# Single mutations in a nanobody against an SRPBCC family protein

Target, an SRPBCC family protein from bacteria: MPLTLFQGLTSPEQVLSPHRLAREQIVPIPLECVFDFFADAGNLESITPPWLNFRIVTPRPIEMRQGTLIDYVIRWSGIPLRWRTEIREWNPPHKFVDVQLIGPYRLWHHLHEFEECEVGGKPATRMRDVVHYALPATGVSWLAHDLVVRKDLGRIFDFRRDAIDACFGMKGGDANQRIHAQNNA

Starting nanobody: EVQLQASGGGLVQAGGSLRLSCAASGRTLKFFSVAWFRQAPGKEREFVTAIAWIDGSTSYTDSVKGRFTISRDNAKNTVYLEMNSLKPEDTAVYYCATVVAGSPSPSYFERFKTYWGQGTQVTVSS

This is the structural model for those sequences.
């Protein structure tokens, strides 16, 4: 497979002050079952908002492991964008990391963590998503761009939270259950 | 992607029985709810019943309770609809649909990405 000599940044340490988005939710399903959901890459389509028209274009079946490449397309504000993701780390059932190799970001690093916990004395899973991202440096309107992108990501992750809650038997998302990640950054 | 193939429709006399099948391919249904919808000529498509794969919980529209039973076969990745005591008003094209959800609530088929199968015709003669 040909690899480009030029790839975007894939580690948060390569950017001085990357933006950070962090979300936490608890689902009343055992850890292994939750991780199995994410081990099927096709399930990403089900938790991505319809307005993005997310489609995986990598031929199936997709075996999830460290180094797996997933290509997909989205339509953002009507504009088709190609995105190549690498699964940079794969540590079932507790953790995986995906990074953008090709796409609209200067940096995209998405940490997924899964921990056992209990709800009402029954096994449950605490899920954490931490995204570090940076936008291309493109001139005087970067603040407006950051505000628009940040709101869009918030809407995307709100939908994702609600879809995951629906998948695991919870009623819609609750914005008040977000963790204090912003205060700890 | 999920592909759904509905089958088992046909012509039956009132009071009779039919069994519909909805076979899924492309992905397992482990995290899905599967529903049957129906559409009579000139009417809106309406919810009939659903089953959540993960725990087998079900929901039914009032007009079919006690007459219709939804079930699943994990090994065949297939959902069945047993229709008994059929009435002429049950005449419709029946569609299976699926959504990533752990509850058989019909609202999830409106809120989230829904995968639809081809319809199968059920005709109940009086």
């Amino acid at each position: 497979m040909p690899l480009t000599l030029f790839q975007g940044l894939t580690s948060p340490e390569q950017v001085l002050s990357p933006h950070r988005l962090a979300r936490e939710q608890i689902v009343p399903i055992p850890l292994e079952c939750v991780f199995d959901f994410f081990a099927d890459a096709g399930n990403l389509e089900s938790i991505t908002p319809p307005w993005l028209n997310f489609r995986i274009v990598t031929p199936r079946p997709i075996e999830m492991r460290q180094g797996t490449l997933i290509d997909y397309v989205i339509r953002w504000s009507g504009i088709p964008l190609r995105w190549r993701t690498e699964i940079r780390e794969w540590n079932p059932p507790h953790k995986f990391v995906d990074v953008q190799l090709i796409g609209p970001y200067r940096l995209w690093h998405h940490l997924h963590e899964f921990e056992e916990c209990e709800v009402g004395g029954k096994p449950a899973t605490r899920m954490r998503d931490v995204v570090h991202y940076a936008l291309p440096a493109t001139g005087v309107s970067w603040l407006a761009h950051d505000l628009v992108v940040r709101k869009d990501l918030g809407r995307i992750f709100d939908f994702r939270r609600d879809a995951i809650d629906a998948c695991f038997g919870m009623k819609g998302g609750d914005a008040n259950q977000r963790i204090h990640a912003q205060n700890n950054a | 992607e999920v592909q759904l193939q509905a089958s088992g429709g046909g012509l039956v006399q009132a009071g009779g029985s039919l069994r519909l099948s909805c076979a899924a391919s492309g992905r397992t249904l482990k995290f899905f709810s599967v529903a049957w919808f129906r559409q009579a000529p000139g009417k809106e498509r309406e919810f009939v019943t659903a089953i959540a794969w993960i725990d087998g919980s079900t929901s039914y529209t009032d007009s079919v309770k006690g007459r219709f039973t939804i079930s699943r076969d994990n090994a065949k990745n297939t959902v069945y609809l047993e229709m008994n005591s059929l009435k002429p008003e049950d005449t419709a094209v029946y569609y299976c649909a699926t959504v990533v959800a752990g509850s058989p609530s019909p609202s999830y088929f409106e809120r989230f990405k829904t995968y639809w199968g081809q319809g199968t015709q059920v005709t109940v003669s009086s």

The site was largely helical and joined two stretches of the target, one around Phe37, Gly42 and Ser46, the other from Phe159 to Phe168. The binder approached it with Arg27, Lys30 and Phe31 of CDR1, and Val100, Gly102, Tyr108 and Phe112 of CDR3. Numbering is sequential along each chain and follows no antibody scheme.

All structures and effects described here were computed rather than measured. Each design added one mutation to the incumbent, the best design up to that point, and was compared with it.

## Ala101Arg

Ala101Arg gave a large loss of predicted affinity. Binder Ala101, in CDR3, had only grazed target Ala166 and Cys167, and the variant could not be placed reliably. A long, charged side chain may not have fitted so close to the helix.

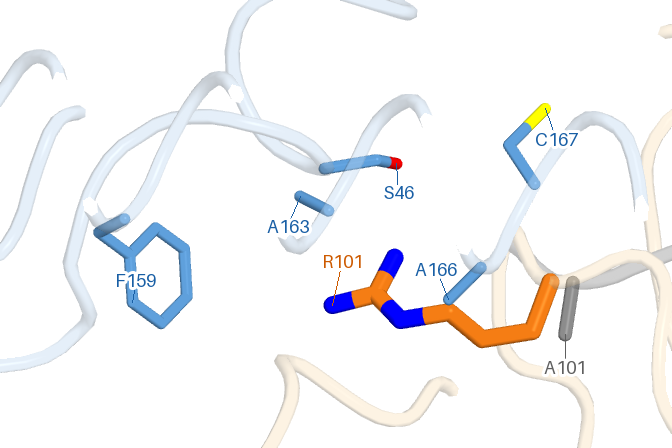
Ala101Arg near target Ala163, Ala166 and Cys167, with the old side chain in gray, the new one in orange and target residues in blue. In every panel, a dashed line is a polar contact in that particular model; the text counts only contacts that most of the models share.

## Ala101Pro

Predicted affinity fell sharply from the incumbent's level after Ala101Pro. No dependable pose emerged to show what became of the marginal contact with target Ala166 and Cys167. Proline adds bulk and restricts the backbone, and either could have distorted CDR3.

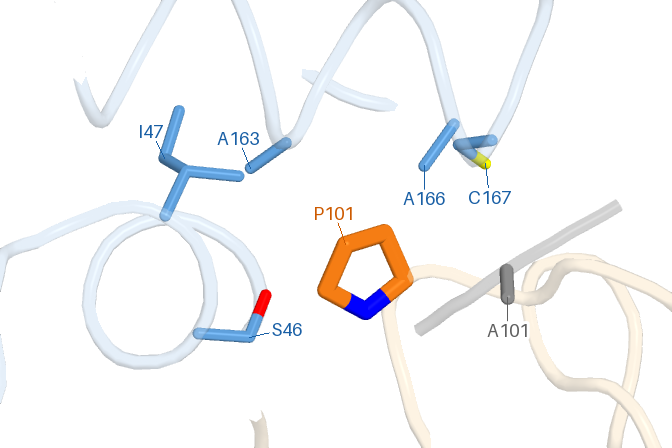
Ala101Pro with target Ser46, Ala166 and Cys167.

## Phe31Thr

Against the incumbent, Phe31Thr was predicted to be much the weaker binder. Binder Phe31 had rested against target Cys33, Asp36, Phe37, Cys167 and Phe168, bridging both stretches of the site. The variant's pose was uncertain, but small, polar threonine probably could not cover this mostly hydrophobic patch.

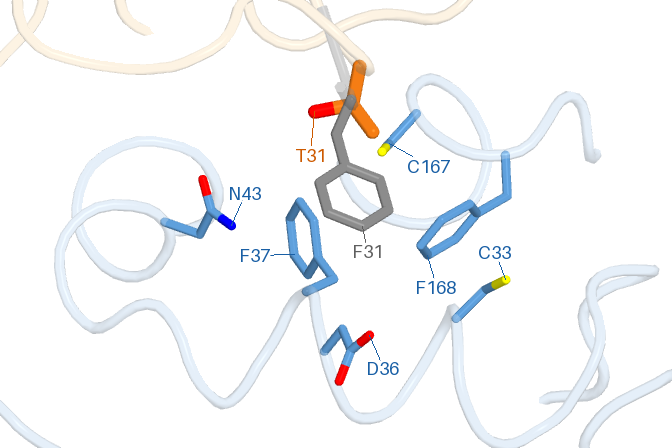
Phe31Thr with target Cys33, Phe37, Cys167 and Phe168.

## Phe31Tyr

In a word, the prediction for Phe31Tyr was worse. Tyrosine retained the ring that had met target Phe37 and Phe168, yet the complex was not modelled with confidence. The cost of burying a hydroxyl among nonpolar groups was one possible cause.

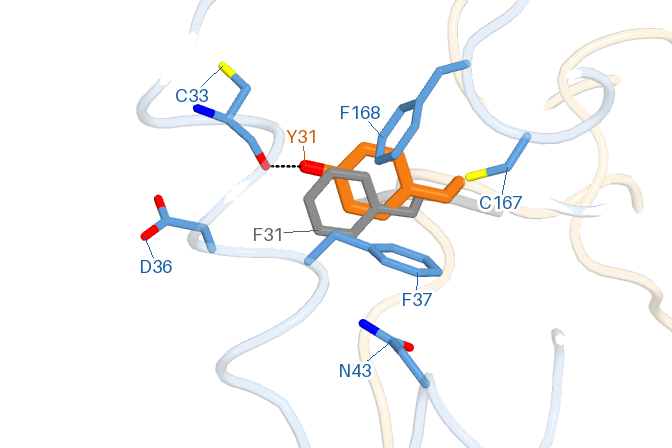
Phe31Tyr with target Asp36, Phe37 and Phe168.

## Phe32Gln

The Phe32Gln variant was expected to bind less avidly than the incumbent. Binder Phe32, in CDR1, had merely brushed target Asn43; glutamine made no consistent target contact, and the binder moved. So faint a contact hardly explained the loss, and the ring may instead have supported the binder's own loops.

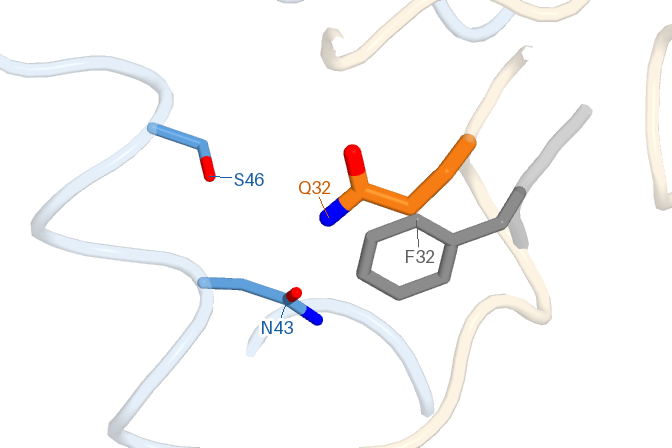
Phe32Gln with target Asn43 and Ser46.

## Phe112Tyr

Phe112Tyr impaired modelled binding. Binder Phe112 had lain along target Phe159, Asp162, Ala163 and Ala166. Tyrosine kept most of this packing, but at Asp162 exchanged it for a hydrogen bond to the backbone. That bond apparently did not repay the cost of stripping water from the hydroxyl.

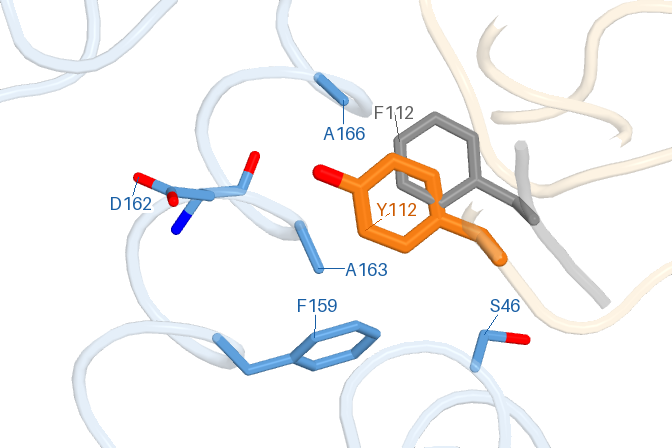
Phe112Tyr with target Phe159, Asp162, Ala163 and Ala166.

## Phe31Lys

Phe31Lys led to a large loss of predicted affinity. The binder gave up its aromatic contact with target Phe37, Cys167 and Phe168, and no reliable arrangement replaced it. A flexible, charged chain presumably suited this surface poorly, even with target Asp36 nearby.

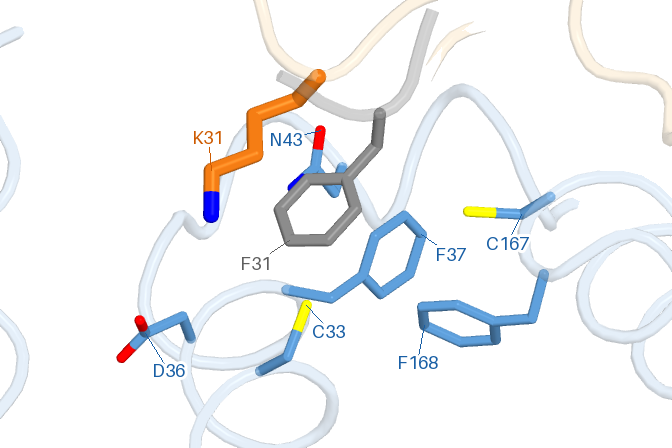
Phe31Lys laid onto the earlier design's pose, with target Asp36, Phe37 and Phe168.

## Tyr108Arg

With the incumbent as reference, computed affinity decreased after Tyr108Arg. Both side chains packed against target Ala166, and binder Arg111 gained a contact with target Asp162. These contacts did not account for the decline, although a flat ring may cover an alanine methyl better than a mobile arginine does.

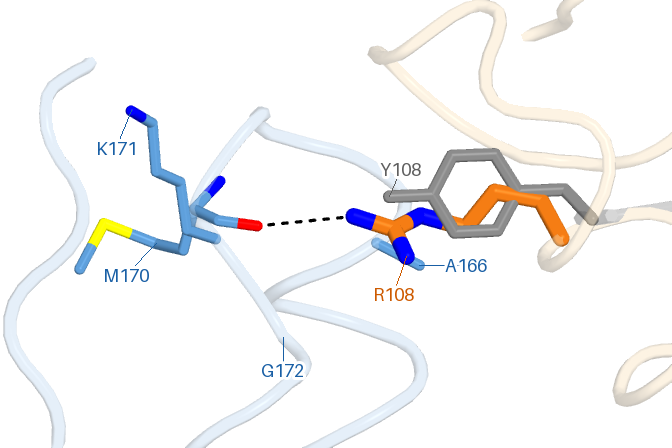
Tyr108Arg with target Ala166, Met170 and Lys171.

## Arg27Tyr

Arg27Tyr was modelled as a far weaker binder than the incumbent. Binder Arg27 had leaned on target Gly42 and formed hydrogen bonds to its backbone and to Asn43 and Ser46, despite the like charge of target Arg60 close by. Tyrosine removed that repulsion but left the pose unresolved. The hydrogen bonds of the guanidinium group were probably worth more than the charge relief.

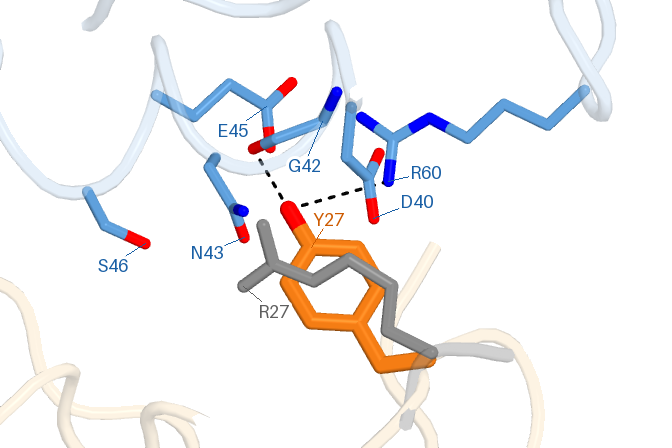
Arg27Tyr with target Gly42, Asn43, Ser46 and Arg60.

## Ala101Gly

The prediction for Ala101Gly was, in a word, better. Like alanine, glycine only skimmed target Ala166 and Cys167, so the differences lay elsewhere. Binder Arg27 gained a salt bridge to target Glu45, while target Ser46 gained packing from binder Phe32 and a hydrogen bond from binder Tyr115. In exchange, binder Lys30 lost its salt bridge to target Asp36, and binder Phe31 drew away from Cys33 and Asp36.

Removing the methyl group, or freeing the backbone, may have let the loops settle toward Ser46. This design became the incumbent.

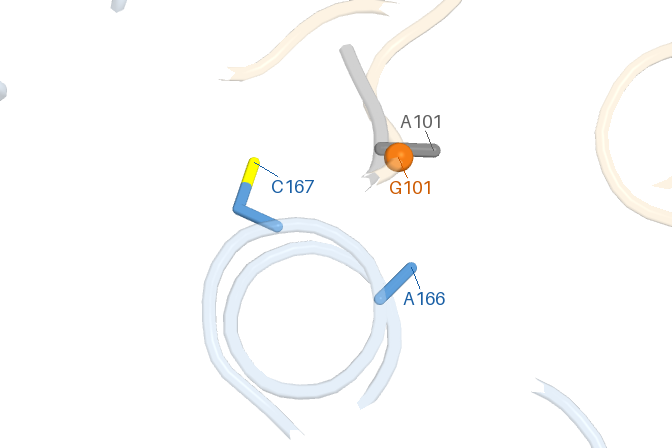
Ala101Gly with target Ala166 and Cys167.

## Gly102Leu

The Gly102Leu variant was expected to bind far less avidly than the new incumbent. Leucine kept glycine's main-chain hydrogen bond with target Ala166 and added packing against Cys167 and Phe168. Binder Lys30 and Phe31 regained target Asp36 and Cys33, respectively, but binder Tyr115 lost its bond to Ser46. The bulk seemed to have partly reversed the preceding rearrangement.

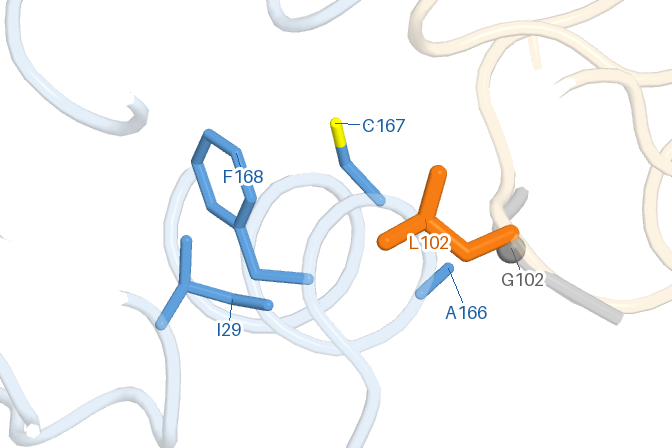
Gly102Leu with target Ala166, Cys167 and Phe168.

## Gly101His

Gly101His severely impaired predicted binding. Where glycine had sat lightly beside target Ala166 and Cys167, histidine yielded no trustworthy pose. Together with the arginine, proline and alanine results, this suggested that the position had little room for any side chain.

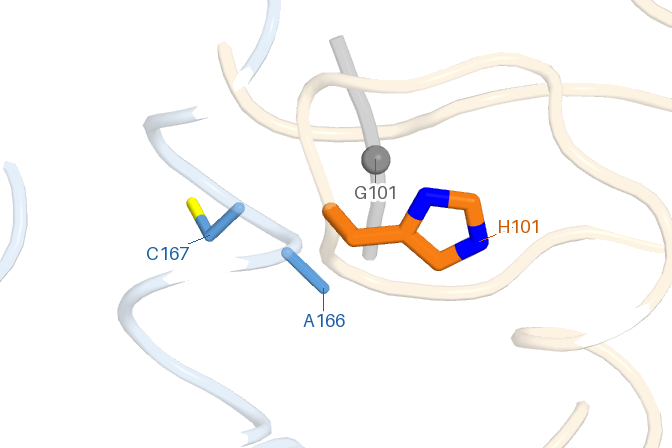
Gly101His with target Ala166 and Cys167.

## Gly102Ser

Gly102Ser gave a gain in predicted affinity. The main-chain hydrogen bond with target Ala166 survived a shift in pose, and serine added hydrogen bonds to the backbone of Ala166 and Cys167. Carbonyl groups at the end of a helix often lack partners, and a small hydroxyl could plausibly satisfy them without the bulk of leucine. This design, carrying Gly101 and Ser102, became the incumbent.

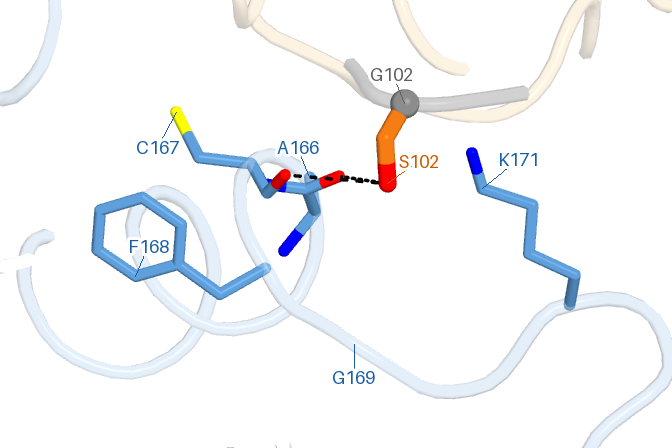
Gly102Ser with target Ala166, Cys167, Phe168 and Gly169.

## Phe31Leu

Computed affinity dropped steeply from the incumbent's level after Phe31Leu. Phenylalanine had contacted target Phe37, Cys167 and Phe168; leucine traded Cys167 for Cys33 as the binder repositioned. Binder Val100 moved from target Cys167 to Phe37, and binder Lys30 and Ile54 picked up target Asp36 and Ile29, respectively. Meanwhile, target Ser46 lost its contacts with binder Arg27 and Phe32. Hydrophobicity alone seemed insufficient at position 31, where the ring's shape may have set the whole pose.

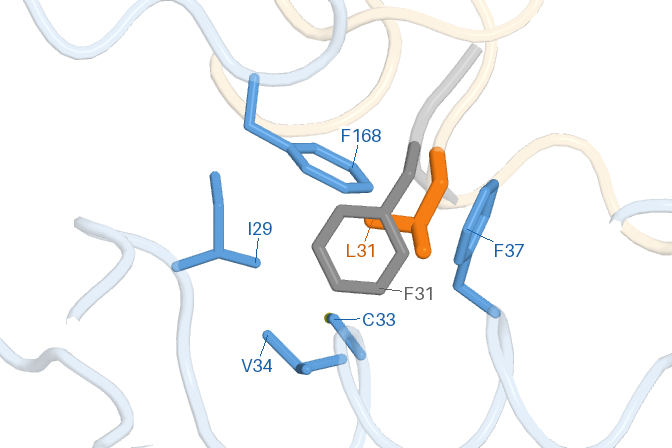
Phe31Leu, with the old binder laid onto the new pose, near target Cys33, Phe37 and Phe168.

## Val100Ala

Compared with the incumbent, Val100Ala was predicted to be a much weaker binder. Valine had nestled against target Ser46, Ala163 and Cys167, whereas alanine scarcely reached Ser46, Ala166 and Cys167. Binder Arg27 also lost its packing against target Gly42. The truncation probably left a gap where the two stretches of the site met.

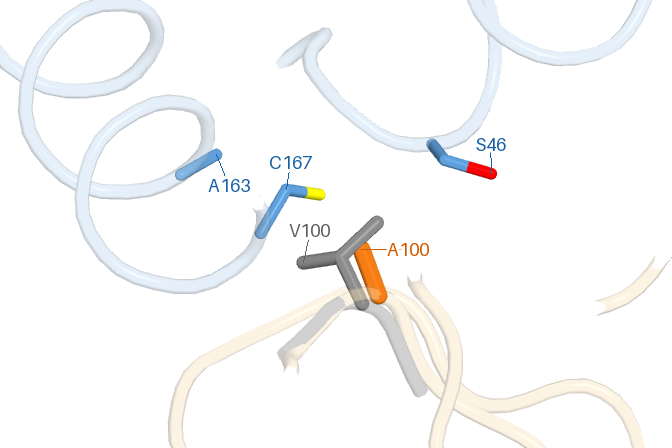
Val100Ala with target Ser46, Ala163 and Cys167.

## Phe32Trp

Put briefly, the modelled outcome of Phe32Trp was worse. Tryptophan lay against target Ser46 as phenylalanine had, but binder Arg27 and Tyr115 both lost their hydrogen bonds to that serine. The larger ring may have crowded out these polar partners.

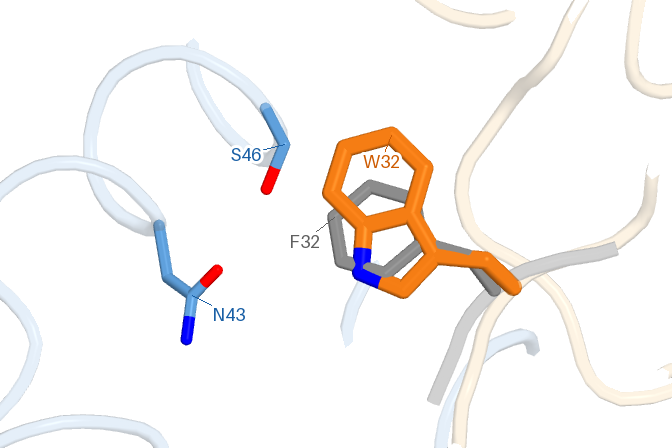
Phe32Trp with target Asn43 and Ser46.

## Val100Phe

The Val100Phe variant was expected to bind far less avidly than the incumbent. The ring kept valine's contacts with target Ser46, Ala163 and Cys167 and also reached Phe37 and Ile47. The pose changed, giving binder Lys30 a salt bridge to target Asp36 and binder Ser102 packing against Cys167, but separating binder Phe32 and Tyr115 from target Ser46. Read alongside alanine, this suggested a space that suited valine's size.

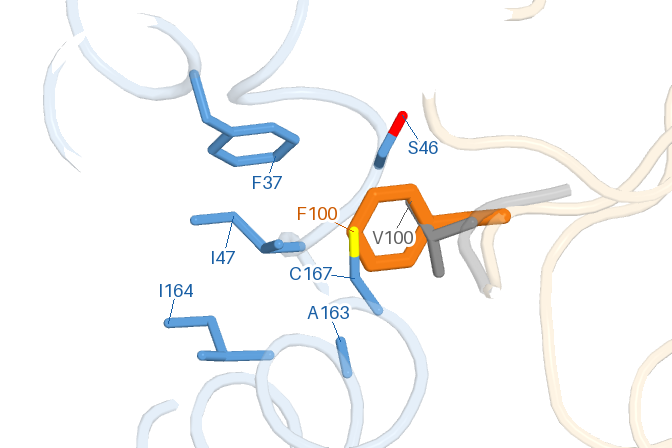
Val100Phe with target Phe37, Ser46, Ile47, Ala163 and Cys167.

## Ala101Gly with Gly102Ser

The best design overall: EVQLQASGGGLVQAGGSLRLSCAASGRTLKFFSVAWFRQAPGKEREFVTAIAWIDGSTSYTDSVKGRFTISRDNAKNTVYLEMNSLKPEDTAVYYCATVVGSSPSPSYFERFKTYWGQGTQVTVSS

This design carried Ala101Gly and Gly102Ser and was predicted to bind far better than the starting nanobody, although its interface was modelled with only moderate confidence. Alongside the main loop contacts, binder Arg111 formed a salt bridge with target Asp162, and binder Glu1, in the framework, rested against target Arg60. The earlier salt bridge from binder Arg27 to target Glu45 was no longer seen.

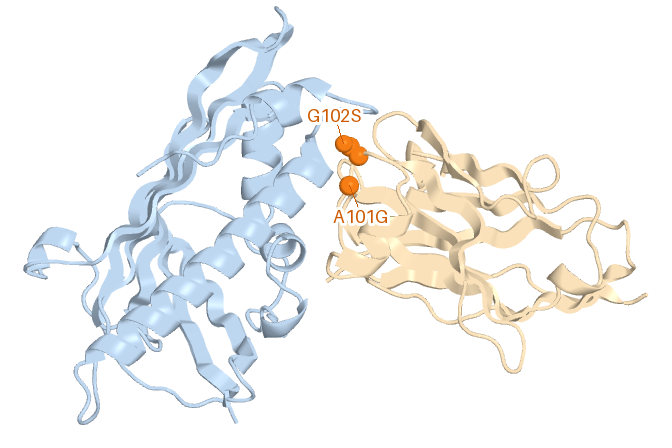
The final complex, with the target in pale blue, the binder in pale orange and side chains that differ from the start as orange spheres.

The predictions favored closely fitted nonpolar side chains on the binder: Phe31 against target Phe37, Cys167 and Phe168, Val100 between Ser46, Ala163 and Cys167, and Phe112 along the helix from Phe159 to Ala166. Near the end of that helix, they favored no side chain at binder position 101, a small hydrogen-bond donor at 102 and tyrosine over arginine at 108. At target Ser46, they favored hydrogen bonds from binder Arg27 and Tyr115, with Phe32 packed alongside.

They disfavored adding a hydroxyl to binder Phe31 or Phe112, replacing the ring at 31, putting glutamine or tryptophan at 32, shrinking or enlarging Val100, and adding bulk at 101 or leucine at 102. Extra contacts were no guarantee of improvement: every design that restored the salt bridge from binder Lys30 to target Asp36 also gave up contact with target Ser46, and each was predicted to bind far worse.